# Nanobody substitutions against a UBP-type zinc finger protein

The target is a UBP-type zinc finger domain-containing protein from the Terrabacteria group.

Target sequence: MPELLEVSEEQARAAYEKGCEECIKIGGQWVHLRMCLVCGKIGCCDSSPMTHATKHFQETSHAFERSLEPGETWKWNYETEEFLE

Starting nanobody, numbered sequentially: EVQLLESGGGEVQPGGSLRLSCAASGFTFSISLMSWYRQAPGKQREWVSTIARGGSTLYAESVKGRFTISRDNAKNTLYLQMSSLRAEDTAVYYCATGTHDGGSKYDLGYLYWGQGTLVTVKP

Here is the predicted structure of the unmutated complex.
């Protein structure tokens, strides 16, 4: 099992306020935010124009992410295509 | 063209049960992420439950333990079994799918929606 970051709700709210790291670099926009649970990278969801969270998985093989949207705590495994609580 | 047809709504007493169905066509159902949403009068549409193509499920906290999402890929049908119904579950229930699955689950920008089926739980 890969070692995953433990993210408190306070940390998740702070990450939500930071935004998608790659979108910020290019002046882009996002719809919803995700956090990689392997390295902490904040990316944008697949409904966003740039789909940075999925690109991050494709580039790094970091398979685990969580939602950063307020009130959401679900996680997703890109390799198995399963939700985790 | 994508079509989603919800059915099974109706009027029930508190504590009752209903089973909703959503007949899907116009896309490859078996690989699609499928969800249920609901909208009570005067409120924003809210997410209820999602099922991934392999059967992995997720539920809103307000319905966890009372609702069960399932799918029958052979019949292109999505289900929502609702139990222990409460007055706050009164809403129009919508079936939804996206046309592309990239690993994110709540992204509404490309979702297709049915017309909904009304569930009324009497006070």
């Amino acid at each position: 099992m890969p070692e995953l970051l433990e993210v408190s709700e306070e940390q998740a709210r702070a990450a939500y306020e930071k935004g998608c790291e790659e979108c910020i670099k290019i002046g882009g926009q996002w719809v919803h935010l995700r956090m990689c649970l392997v390295c902490g990278k904040i990316g944008c969801c697949d409904s966003s124009p740039m789909t940075h969270a999925t690109k991050h998985f494709q580039e790094t093989s970091h398979a685990f992410e969580r939602s950063l949207e307020p009130g959401e705590t679900w996680k997703w495994n890109y390799e198995t295509e399963e939700f985790l609580e | 063209e994508v079509q989603l047809l919800e059915s099974g709504g109706g009027e029930v007493q508190p504590g009752g049960s209903l089973r909703l169905s959503c007949a899907a066509s116009g896309f490859t159902f078996s690989i699609s992420l499928m969800s249920w949403y609901r909208q009570a009068p005067g409120k924003q549409r809210e997410w209820v439950s999602t099922i991934a193509r392999g059967g992995s499920t997720l539920y809103a906290e307000s319905v966890k333990g009372r609702f069960t999402i399932s799918r029958d890929n052979a019949k292109n049908t999505l289900y929502l079994q609702m139990s222990s119904l409460r007055a706050e579950d009164t809403a129009v229930y919508y079936c939804a799918t996206g046309t592309h699955d990239g690993g994110s689950k709540y992204d509404l920008g490309y979702l297709y929606w049915g017309q909904g089926t009304l569930v009324t739980v009497k006070p």

All structures and binding outcomes here are computational predictions, and none has been measured.

## L33F/K105F

Q: The binder's L33, in CDR1, grazes target F83, while K105 in CDR3 has no lasting contact. Does L33F/K105F enhance predicted binding?

A: Yes, it enhances predicted binding, and both substitutions are kept. F33 rests against target W76 and F83. F105 lies against target E72 and W74, with a backbone hydrogen bond to E72. The new rings probably suit this aromatic surface, though either could account for the gain.

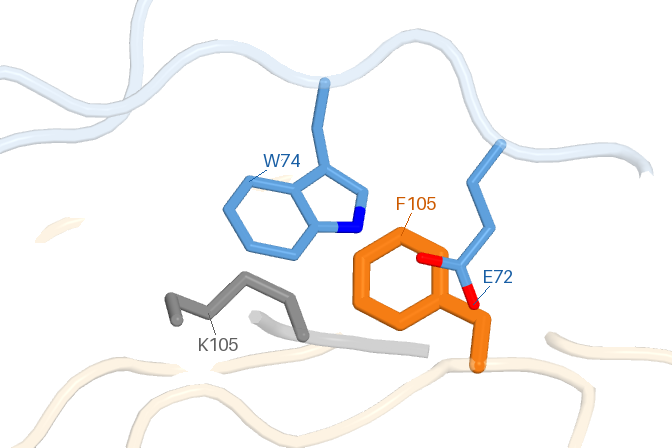
K105F beside target E72 and W74 (blue), with the old side chain (gray) overlaid on the pose of the new one (orange). Each close-up shows one of several predicted models, with close polar atoms joined by dashes; the text follows the consensus of the predictions, so the two can differ.

## T57S/Y110M

Q: T57 in CDR2 brushes target F83, and Y110 in CDR3 leans on target V31. What happens to affinity with T57S/Y110M?

A: Predicted affinity holds steady, and the mutant is set aside. S57 keeps the light touch, while M110 has no stable partner, suggesting that the tyrosine's contact contributes little here.

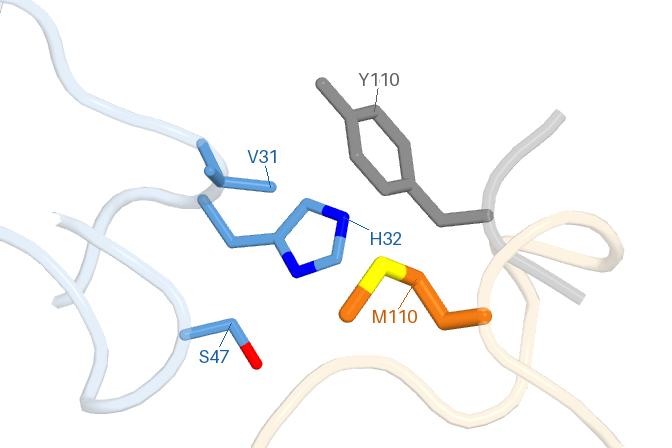
Y110M with target V31, H32 and S47.

## G102I

Q: G102 in CDR3 makes no consistent contact. Is the G102I mutant a stronger binder than the best design so far?

A: Yes, it is predicted to be far stronger, and G102I is carried forward. Isoleucine reaches target W74, W76 and F83, probably covering hydrophobic surface that glycine leaves open. Binder H100 also gains a hydrogen bond to the target's D46 backbone, while binder D101 and Y110 settle against target S47 and H32, respectively.

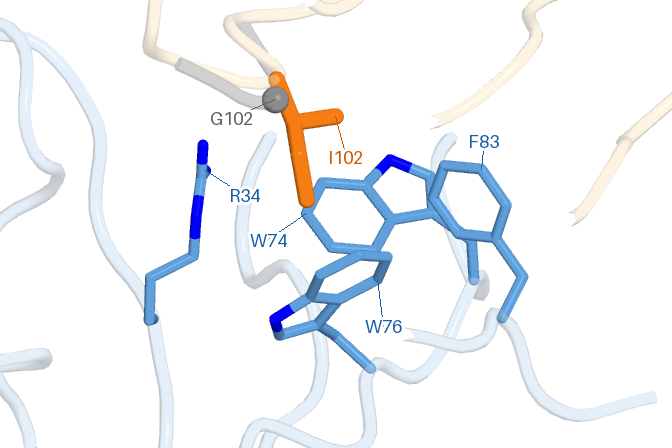
G102I with target R34, W74, W76 and F83.

## F33R/D101N

Q: Binder F33 touches target W76 and F83. D101 in CDR3 forms a salt bridge with target R34 and nestles into the C45–S47 loop, making hydrogen bonds there. Does F33R/D101N strengthen binding?

A: No, modelled binding gets much weaker. The binder shifts, N101 disengages, and I102 loses both target tryptophans. R33 still touches target F83 but sits near the positive R34. Adding a like charge while removing the salt bridge is a plausible cause.

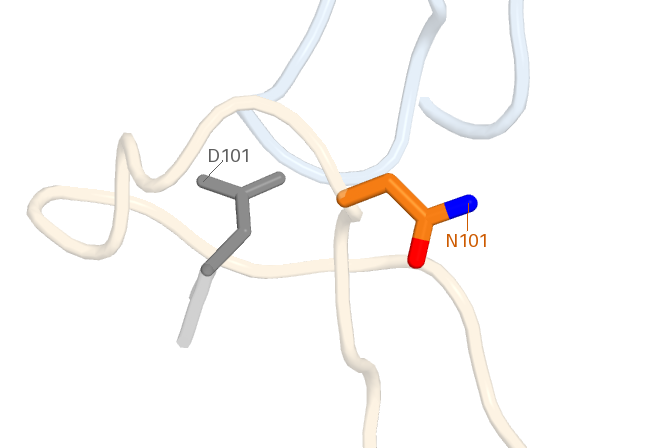
D101N, with the old binder overlaid on the new pose and no target residue near enough to draw.

## I102W/S104N

Q: In CDR3, I102 contacts target W74, W76 and F83, while S104 touches target H32 and hydrogen-bonds to E72. Should I expect I102W/S104N to leave binding intact, or change it?

A: Expect a large change for the worse. W102 keeps the aromatic contacts and adds target Y78, while N104 bonds to target H32 instead of E72. Binder D101 loses part of its hold on target C45 and D46, so the added bulk may displace CDR3.

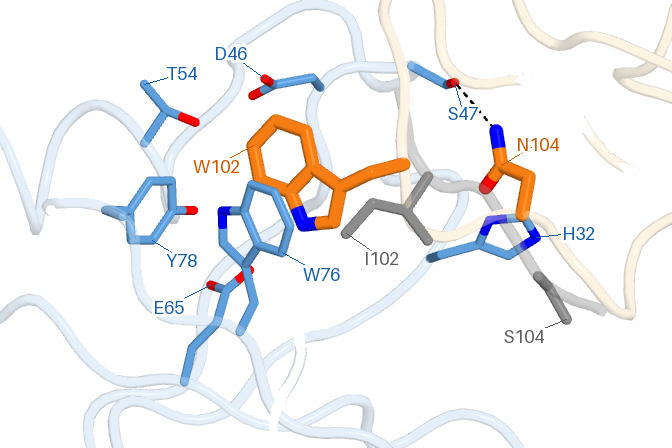
I102W/S104N with target H32, D46, S47, T54, E65, W76 and Y78.

## S56I/Y106L

Q: S56 in CDR2 touches target E82 and hydrogen-bonds to the F83 backbone. Y106 in CDR3 lies against target G71 and E72. Does S56I/Y106L enhance binding?

A: No, it sharply reduces predicted binding. The mutant cannot be placed reliably, so its contacts are unknown. Isoleucine lacks serine's hydrogen-bonding hydroxyl, which may be part of the problem.

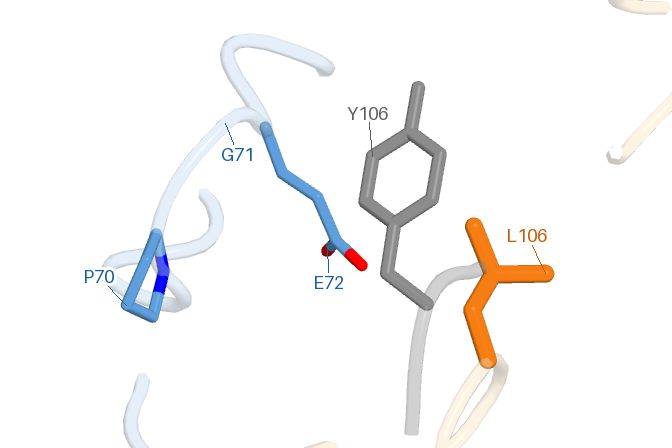
Y106L overlaid on the earlier pose, with target P70, G71 and E72.

## L58V/I102L

Q: L58 in CDR2 and I102 in CDR3 both touch target W74 and F83, and I102 also reaches W76. What happens to affinity with L58V/I102L?

A: Predicted affinity falls. V58 keeps its partners, but L102 has no persistent contact. The pose moves, bringing framework Y37 and W47 onto the target and breaking binder D101's salt bridge. Side-chain shape seems to matter even in these conservative swaps.

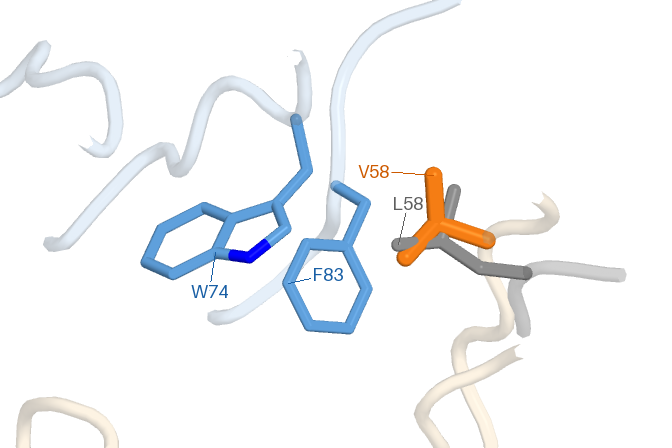
L58V with target W74 and F83.

## D107S

Q: D107 in CDR3 sits against target H32 and hydrogen-bonds to it. Is the D107S mutant a stronger binder than the best design so far?

A: No, it is predicted to be weaker. Serine keeps both interactions, so the contacts don't explain the loss. A carboxylate may simply be a better partner for histidine.

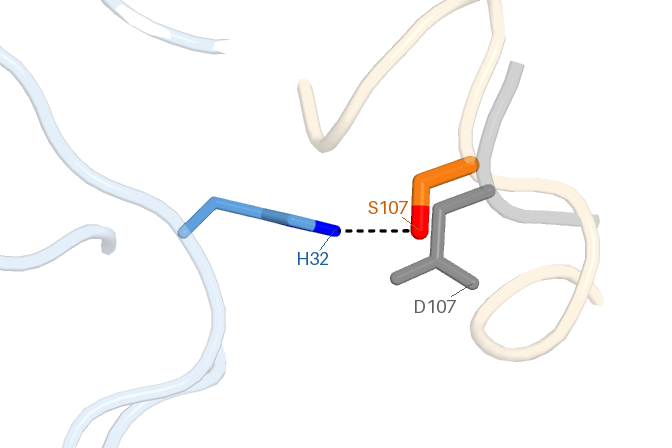
D107S with target H32.

## G54Y/G98A

Q: Neither G54 in CDR2 nor G98 in CDR3 has a regular partner on the target. Does G54Y/G98A strengthen binding?

A: Yes, it strengthens predicted binding, and this mutant becomes the best design so far. Y54 lies against target E81, and A98 just reaches target S47. Extra contact could help, as could stiffer loops with fewer glycines, but neither substitution is tested alone.

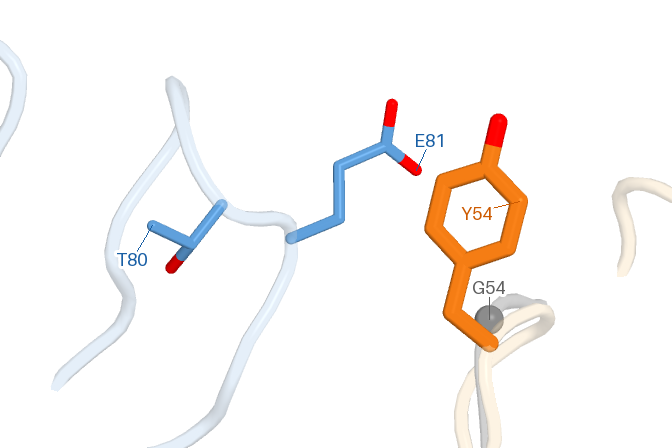
G54Y with target T80 and E81.

## I102W/Y106L

Q: Binder I102 sits on target W74, W76 and F83, and binder Y106 on target G71 and E72. Should I expect I102W/Y106L to leave binding intact, or change it?

A: Expect it to get much worse. L106 keeps its neighbors and adds a backbone hydrogen bond to target E72. W102 leaves the aromatic patch, bonding to target R34 through its own backbone, and binder H100 and D101 lose contacts with the target's C45–S47 loop. Both mutants containing I102W fare badly, which suggests that tryptophan is too large.

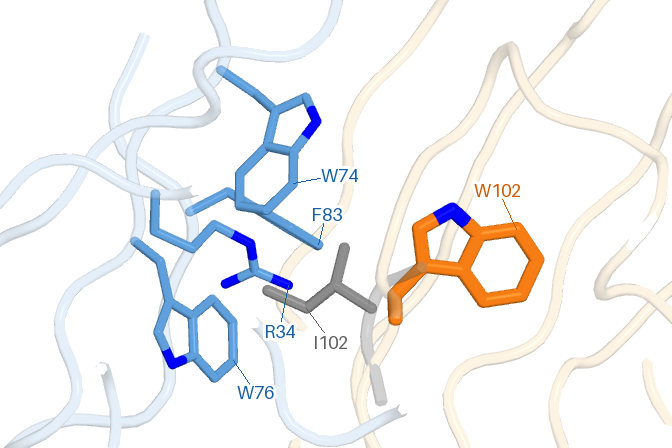
I102W with target R34, W74, W76 and F83.

## R53K/D101Q

Q: R53 in CDR2 forms a salt bridge with target E81, while binder D101 pairs with target R34 and grips the C45–S47 loop. Does R53K/D101Q enhance binding?

A: No, predicted binding drops steeply, and no dependable pose emerges. Lysine preserves the positive charge, whereas glutamine is neutral and longer than aspartate. That makes D101Q the likelier cause, though it is not isolated.

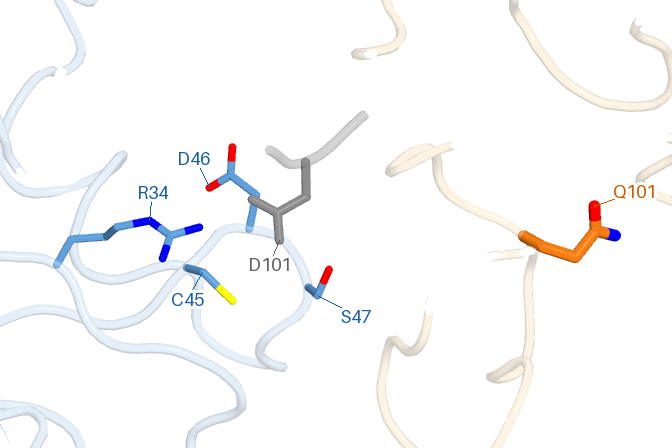
D101Q overlaid on the earlier pose, with target R34, C45, D46 and S47.

## I102F

Q: Binder I102 spans target W74, W76 and F83. What happens to affinity when I102F is introduced?

A: Computed affinity falls. F102 retains target W74 and F83 but loses W76. A flat ring apparently fits this spot less well than compact, branched isoleucine.

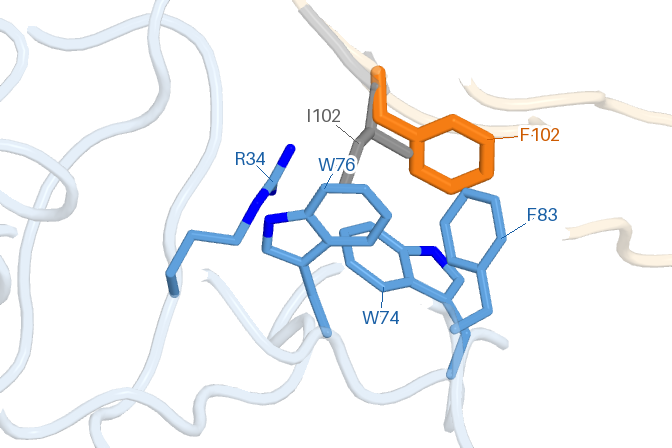
I102F with target R34, W74, W76 and F83.

## F33M

Q: F33 in CDR1 meets target W76 and F83. Is the F33M mutant a stronger binder than the best design so far?

A: No, it is modelled as weaker. Methionine touches only target W76. Its flexible chain is hydrophobic, but probably lacks the breadth to cover both rings.

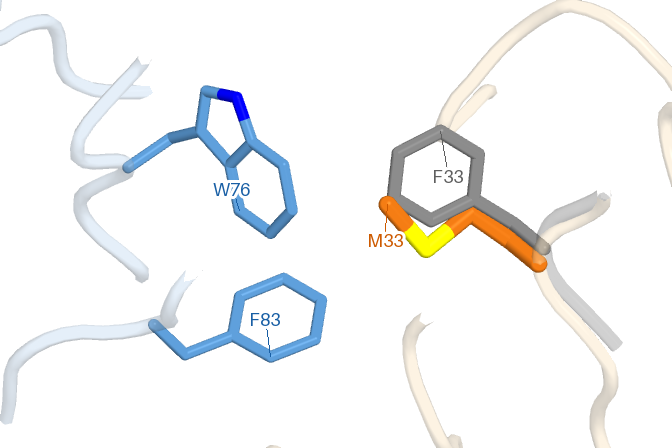
F33M with target W76 and F83.

## F105L/D107G

Q: In CDR3, F105 contacts target E72 and W74, and D107 hydrogen-bonds to target H32. Does F105L/D107G strengthen binding?

A: No, predicted binding gets weaker. L105 preserves its contacts, including the backbone bond to target E72, but G107 lets go of target H32. Losing the aspartate is a likely cost, as in D107S, though the smaller leucine may also contribute.

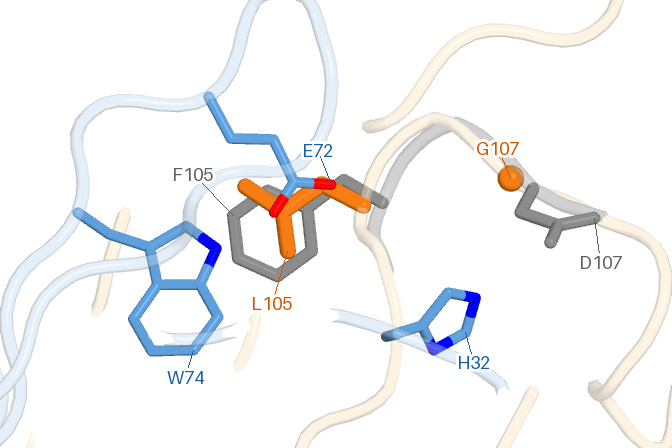
F105L/D107G with target H32, E72 and W74.

## S56L

Q: Binder S56 rests by target E82 and bonds to the F83 backbone. Should I expect S56L to leave binding intact, or change it?

A: Expect a severe loss, with no trustworthy placement of the binder. Leucine cannot make serine's side-chain hydrogen bond and may crowd the target strand. The same reasoning fits S56I/Y106L.

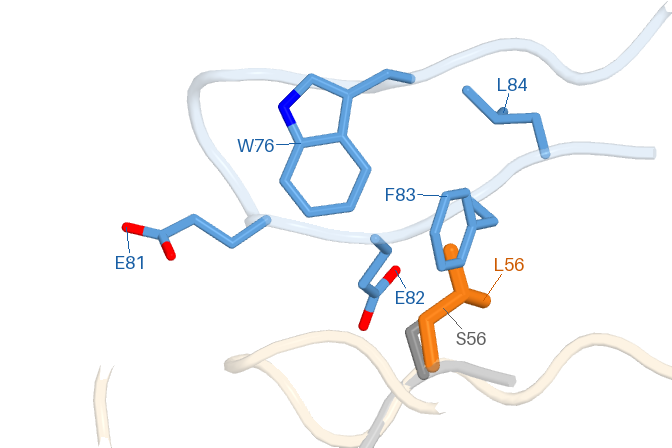
S56L overlaid on the earlier pose, with target W76, E81, E82, F83 and L84.

## G103F

Q: G103 in CDR3 hydrogen-bonds through its backbone to target R34. Does G103F enhance binding?

A: No, it reduces predicted binding. F103 keeps that bond and reaches target H32 and S47, but binder Y110 loses target V31 and H32. The ring may compete with Y110 for room, or the loop may need glycine's flexibility.

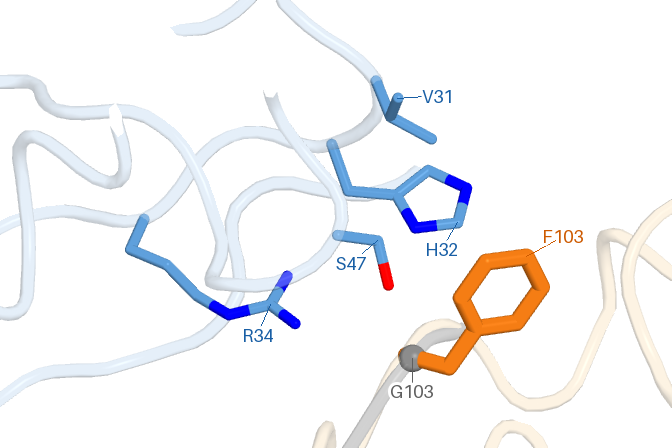
G103F with target V31, H32, R34 and S47.

## What this target wants from a binder

The best design overall carries L33F/G54Y/G98A/G102I/K105F and is predicted to bind far better than the start, with a confidently modelled interface.

Final sequence: EVQLLESGGGEVQPGGSLRLSCAASGFTFSISFMSWYRQAPGKQREWVSTIARYGSTLYAESVKGRFTISRDNAKNTLYLQMSSLRAEDTAVYYCATATHDIGSFYDLGYLYWGQGTLVTVKP

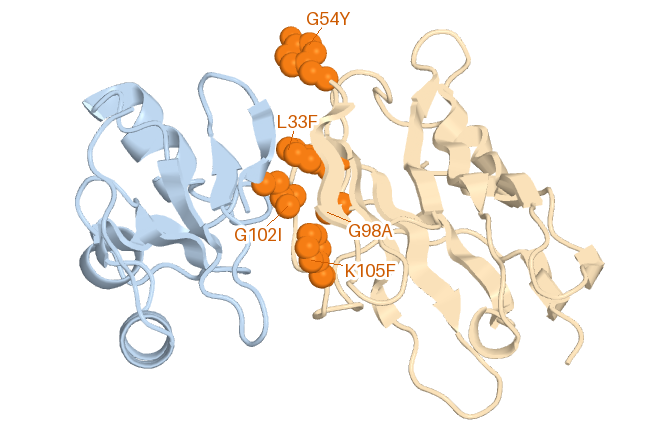
The final complex, with the target pale blue, the binder pale orange and the substituted side chains as orange spheres.

The predictions favor well-fitted hydrophobic cover for target W74, W76 and F83. On the binder, that means isoleucine at 102 and phenylalanine at 33, with L58 and F105 alongside.

Around this patch, they favor precise polar partners: aspartate at 101 for target R34 and the C45–S47 loop, aspartate at 107 for target H32, and serine at 56 for the target's F83 backbone. Binder R53 and Y54 meet target E81, though their individual value is untested.

The predictions argue against aromatic bulk at binder positions 102 and 103, larger hydrophobic side chains at 56, and losing the aspartate at 107. Paired substitutions also caution against leucine at 102, a positive charge at 33 and a neutral amide at 101.